Scientist: The target is the TnpV protein from Bacillota: MRTEPLMNFSYRQGENGMMYPELQISENPQTDRMPVGRYGKLWKEYMMEKHPHRLSELVAQGKVKEVILKVDEEAEQRKERLIQQFLLKQPMPDTEDTMERAGHMNSLTKQAEEIVLDELVMKVR

The starting nanobody, numbered sequentially along its chain, is: QVQLVESGGGVVQPGRSLRLSCAASGFTSGIFEMGWYRQAPGKQRELVARISLLDGKTNYADSVKGRFTISRDNSKNTMYLQMNSLKPEDTAVYYCAAESTSSYRGYQLHWGQGTQVTVSS

Co-folded model of the target and the binder:
């Protein structure tokens, strides 16, 4: 069995059969109860390992969940922009084979994730 | 969830024209390409035309080049297929399709319900 990347979040099935991630920002000010996104979790683990004193300062300030949510939002937005940029340089192959088209997109998504991890997630805040 | 709604199908004589429309709604932010496929009775579904929402490039099946034109409204997630010089062999159910990507799911392919086009004498 392949080890899945931390990109696997809880999903809901829409009425059209499509699967959507359950990353929702509450319209209410109770954001401390929002589910923690994958990139925010990775950031916290990075901070625990590499910058524990700085993480302790954020804990004392009560800001850890706020930063986790911000990291996740920024990482997901950057990743979407990168994928669009990559598609312009490496267009979809000219084929009707859905598996080949999916493989192309999943490869670009993985490349974008590596950049986002380096640029936004594995960083002190 | 993406919802695709086709319209414009019908019955026409050979040599005439039809224009199909496809409106995309719902969570459309990840759609990067849209297209038309068709399926005749007893045959496999085949690509007819495809258009990129990123740069507007088009792609056509050989059987429809010069006769069909795919386009979109740049301000909307609406796609069109202008079908000129229709032939009996163009008779099929035409399906709108959208290709999307998202941060969590990667690639997804969405389909409309289809619209019947019948070309007969």
């Amino acid at each position: 069995m392949r080890t899945e990347p931390l990109m696997n979040f809880s999903y809901r099935q829409g009425e059209n059969g499509m699967m959507y991630p359950e990353l929702q920002i509450s319209e209410n000010p109770q954001t401390d109860r929002m589910p923690v996104g994958r990139y925010g979790k990775l950031w916290k683990e990075y901070m625990m390992e590499k910058h524990p004193h700085r993480l302790s300062e954020l804990v004392a300030q009560g800001k850890v969940k706020e930063v986790i949510l911000k990291v996740d939002e920024e990482a997901e937005q950057r990743k979407e922009r990168l994928i669009q940029q990559f598609l312009l340089k490496q267009p979809m192959p000219d084929t009707e084979d859905t598996m080949e088209r999916a493989g192309h997109m999943n490869s670009l998504t993985k490349q974008a994730e590596e950049i986002v991890l380096d640029e936004l997630v594995m960083k002190v805040r | 969830q993406v919802q695709l709604v086709e319209s414009g199908g019908g019955v026409v004589q050979p040599g005439r024209s039809l224009r199909l429309s496809c409106a995309a709604s719902g969570f459309t932010s990840g759609i990067f390409e849209m297209g038309w496929y068709r399926q005749a009775p007893g045959k496999q579904r085949e690509l007819v035309a495809r258009i990129s929402l990123l740069d507007g490039k088009t792609n056509y099946a050989d059987s429809v080049k010069g006769r069909f034109t795919i386009s979109r409204d740049n301000s909307k997630n609406t796609m069109y297929l202008q079908m000129n010089s229709l032939k009996p062999e163009d008779t099929a159910v035409y399906y709108c399709a959208a290709e999307s990507t998202s941060s969590y799911r990667g690639y997804q392919l969405h389909w409309g319900q289809g619209t019947q086009v019948t070309v007969s004498s």

Colleague: Every structure and outcome here comes from prediction, and none from measurement.

Scientist: What does T to Y at position 101 do? This CDR3 threonine rests against the target's M105.

Colleague: The variant ranks better and becomes the baseline. The tyrosine keeps M105 and adds the target's I83, while the pose shifts and binder S103 meets target E80. The larger ring probably covers more of this nonpolar patch.

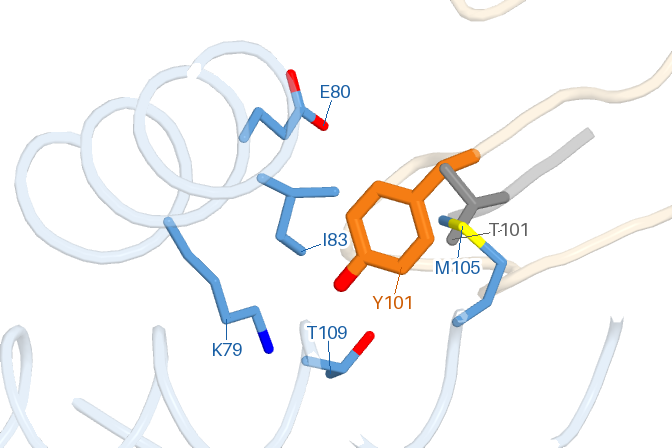
T to Y at position 101, with the old side chain gray, the new one orange, and target residues including I83 and M105 blue. Here and below, any dashes link polar atoms that lie close in one sampled model; the text counts only contacts that most of the models share.

Scientist: And S to R at position 103? This CDR3 serine hydrogen-bonds to the target's E76 and, through its backbone, to E80.

Colleague: That is predicted to stabilize the complex, so it carries forward. The arginine lies against E76 and forms a salt bridge with target E73. A long, positive side chain plausibly suits this acidic stretch of helix.

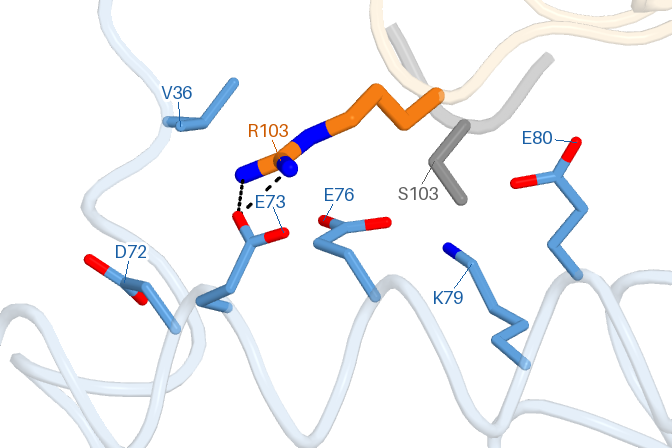
S to R at position 103, with target D72, E73, E76 and E80.

Scientist: In CDR2, R50 pairs with the target's D94, hydrogen-bonds to its T95 backbone and presses against its R101. What about R to N at position 50?

Colleague: It ranks better, joining Y101 and R103 in the baseline. The asparagine only grazes D94 and R101, but binder L47 gains contact with D94 and T95, and binder N59 with D94. Removing a positive charge beside the target's R101 may outweigh the lost bonds.

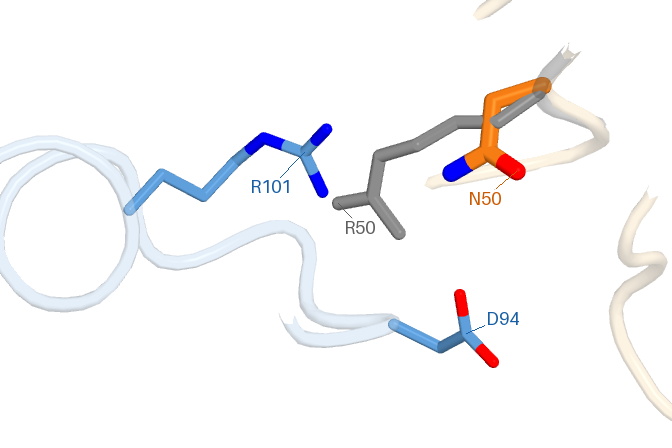
R to N at position 50, with target D94 and R101 and the old binder laid onto the new pose.

Scientist: The binder's L54, also in CDR2, sits against target Q84 and L87. How does L to F at position 54 fare?

Colleague: It ranks far worse, and the nanobody can no longer be placed reliably. There are no contacts to interpret, but the rigid ring may not fit where leucine does.

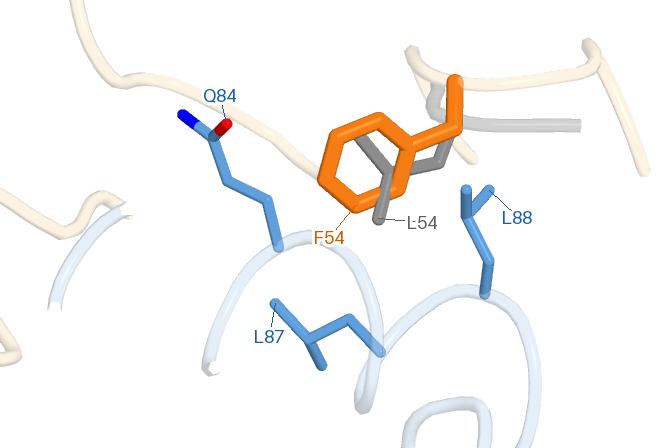
L to F at position 54, with target Q84, L87 and L88.

Scientist: And L to V at position 54, replacing that same leucine beside Q84 and L87?

Colleague: This is predicted to destabilize the complex greatly, so leucine stays. Valine touches target L88 instead, the pose shifts, and binder L47 loses its backbone hydrogen bond to target E96. With both larger and smaller nonpolar residues disfavored, leucine's particular shape seems to matter.

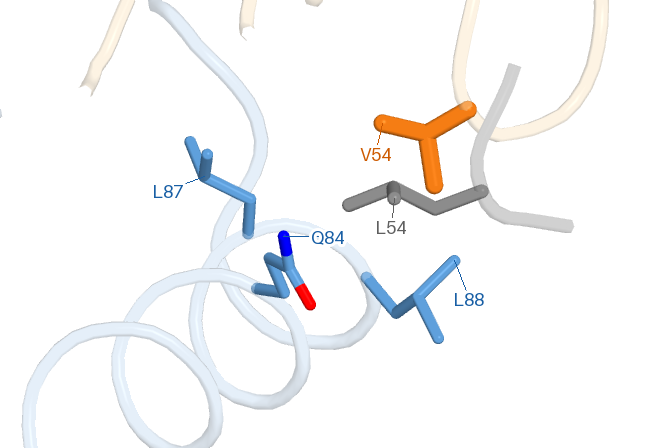
L to V at position 54, with target Q84, L87 and L88.

Scientist: What happens with S to Y at position 52? This CDR2 serine has no consistent contact with the target.

Colleague: The variant ranks far worse and is dropped. No dependable pose emerges. Perhaps a bulky ring crowds the interface or distorts the loop, though the contacts cannot say.

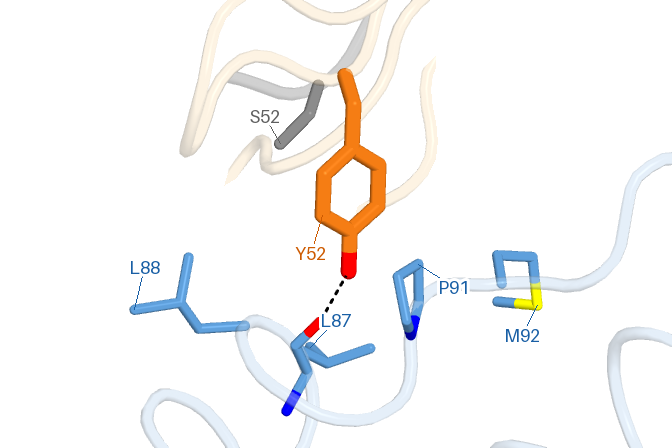
S to Y at position 52, with target L87, L88, P91 and M92.

Scientist: The baseline's Y101 touches target E80, I83 and M105. What about Y to F at position 101?

Colleague: Phenylalanine ranks worse, so tyrosine remains. The ring still meets I83 and M105, but the pose moves and its E80 contact disappears. The hydroxyl probably helps it reach the polar edge of the patch.

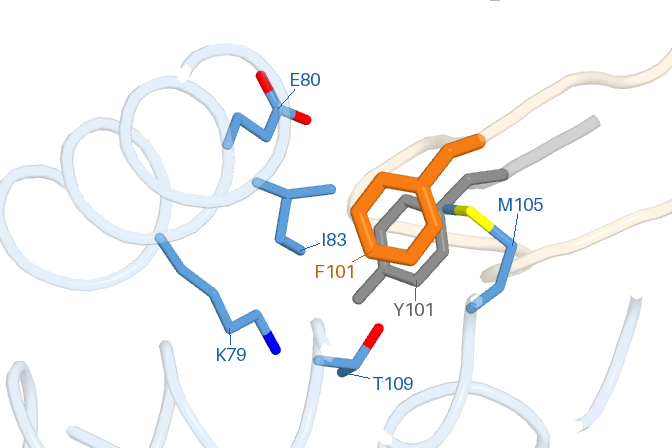
Y to F at position 101, with target E80, I83 and M105.

Scientist: How about D to T at position 55, where the CDR2 aspartate leans on target L88?

Colleague: The prediction is a destabilized complex, and the baseline stands. Threonine hardly reaches L88, and the pose shifts. The binder's L47 and N59 lose interactions with target D94, its R103 trades target D72 for E80 as a salt-bridge partner, and its E46 approaches the like-charged target E96. The cost may lie in this wider rearrangement.

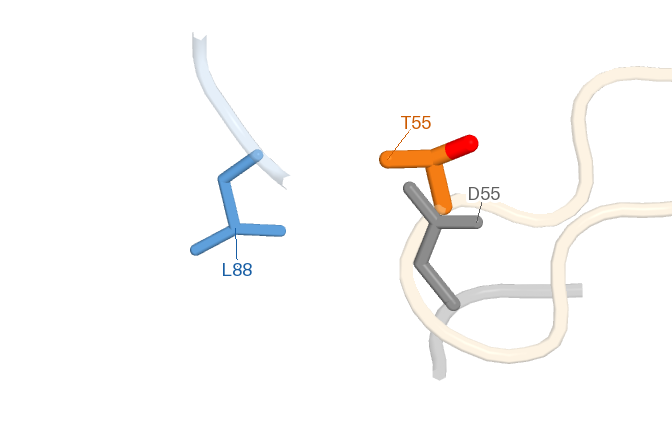
D to T at position 55, with target L88.

Scientist: In CDR1, E33 touches the target's M92 and forms a salt bridge with its R101. What follows from E to A at position 33?

Colleague: It ranks worse and is set aside. Alanine makes no lasting contact, binder L47 loses target D94 and T95, and binder N59 loses its hydrogen bond to D94. The charge pair probably helps hold the nanobody against that target loop.

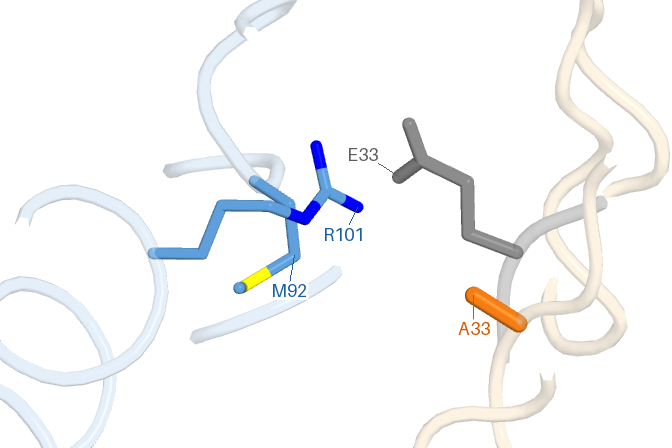
E to A at position 33, with target M92 and R101.

Scientist: Its CDR1 neighbor F32 nestles among target L87, M92 and M105. What about F to G at position 32?

Colleague: A large destabilization is predicted, so F32 is retained. The variant has no trustworthy pose. Removing the ring likely empties a hydrophobic site, and glycine may also loosen the loop.

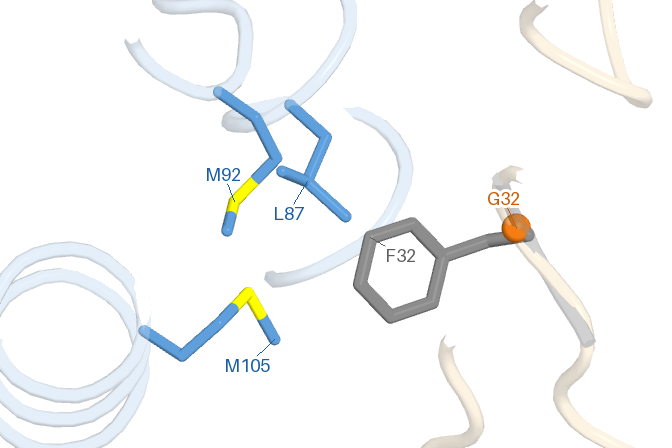
F to G at position 32, laid onto the earlier design's pose, with target L87, M92 and M105.

Scientist: In the baseline, R103 forms salt bridges with target D72 and E73, touches E76 and makes a backbone hydrogen bond to E80. And R to K at position 103?

Colleague: Lysine ranks worse and is not adopted. Only the E76 contact survives. Positive charge alone seems insufficient, perhaps because arginine's broad guanidinium group can engage neighboring carboxylates together.

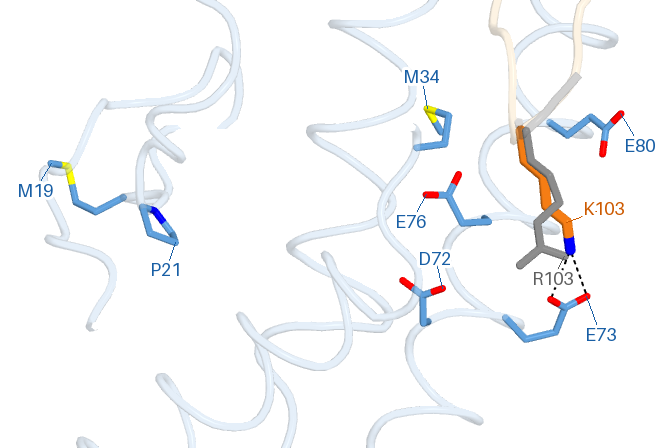
R to K at position 103, with target D72, E73, E76 and E80.

Scientist: What of F to S at position 32, again replacing the ring that meets target L87, M92 and M105?

Colleague: This substitution ranks far worse, leaving the baseline unchanged. The placement is uncertain here too. Serine is less flexible than glycine, so the missing nonpolar bulk is the likelier explanation for both.

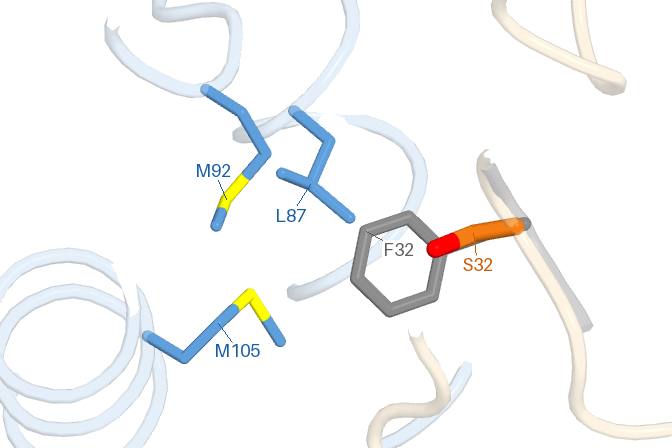
F to S at position 32, laid onto the earlier design's pose, with target L87, M92 and M105.

Scientist: And R to Y at position 103, replacing the arginine paired with target D72 and E73?

Colleague: That is expected to destabilize the complex, so arginine stays. Tyrosine rests on target E76 but forms no salt bridges. Taken with serine and lysine, this suggests the site favors arginine's combination of charge and shape.

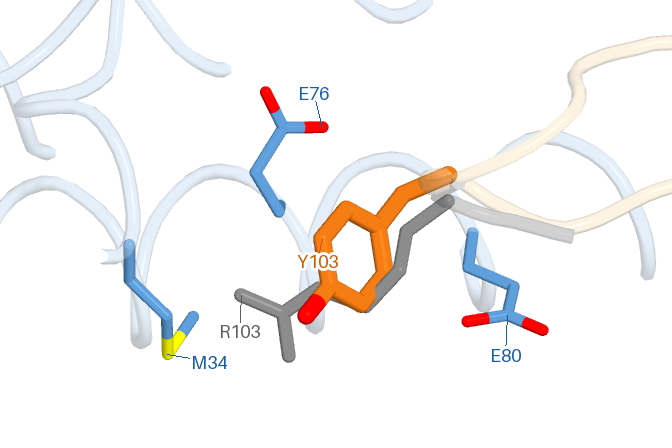
R to Y at position 103, with target M34, E76 and E80 and the old binder laid onto the new pose.

Scientist: Back at the aspartate touching target L88, what does D to V at position 55 do?

Colleague: It ranks worse, and aspartate is kept. Valine only brushes L88, while binder R103 gives up its salt bridges to target D72 and E73, pairing with E80 and touching Q77. Valine and threonine both branch near the backbone, which may suit this loop poorly, but the local contacts don't explain the change in CDR3.

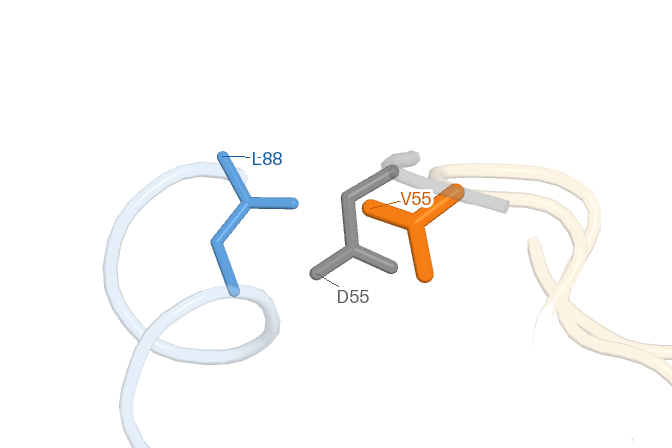
D to V at position 55, with target L88.

Scientist: In CDR3, Y107 lies against target A102 and M105. How does Y to V at position 107 fare?

Colleague: Valine ranks far worse and is discarded. No convincing pose is found, possibly because the short side chain cannot cover the helix surface that the ring does.

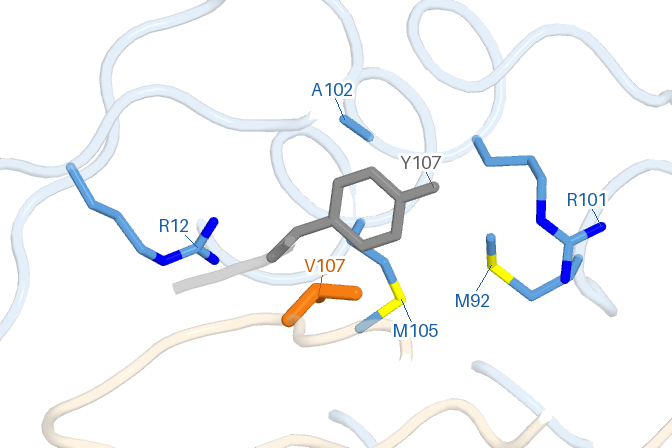
Y to V at position 107, with target R101, A102 and M105.

Scientist: Which design is best overall?

Colleague: The one combining T to Y at position 101, S to R at position 103 and R to N at position 50. It ranks far better than the start, with a confidently predicted interface: QVQLVESGGGVVQPGRSLRLSCAASGFTSGIFEMGWYRQAPGKQRELVANISLLDGKTNYADSVKGRFTISRDNSKNTMYLQMNSLKPEDTAVYYCAAESYSRYRGYQLHWGQGTQVTVSS

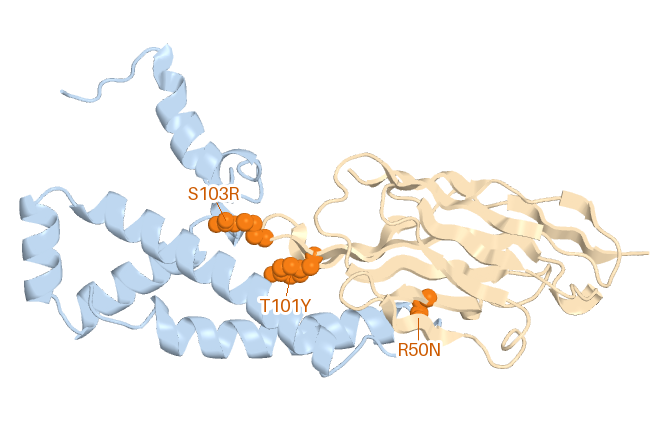
The final complex, with the target pale blue, the binder pale orange and the substituted side chains as orange spheres.

Scientist: So what does this target want from a binder?

Colleague: The predictions favor aromatic rings at binder positions 32, 101 and 107, all gathered around target M105, with tyrosine preferred to phenylalanine at 101. They favor leucine at 54 against target Q84 and L87, and aspartate at 55 beside target L88.

Around that core, they favor complementary charges: arginine at 103 for the target's D72 and E73, and glutamate at 33 for its R101, which binder E99 also engages. Neutral asparagine at 50 appears to let binder L47 and N59 settle against the target loop from D94 to E96.

They disfavor arginine at 50 beside the target's R101, a bulky ring at 52, small side chains at 32 or 107, threonine or valine at 55, and even seemingly conservative substitutions at 54 and 103.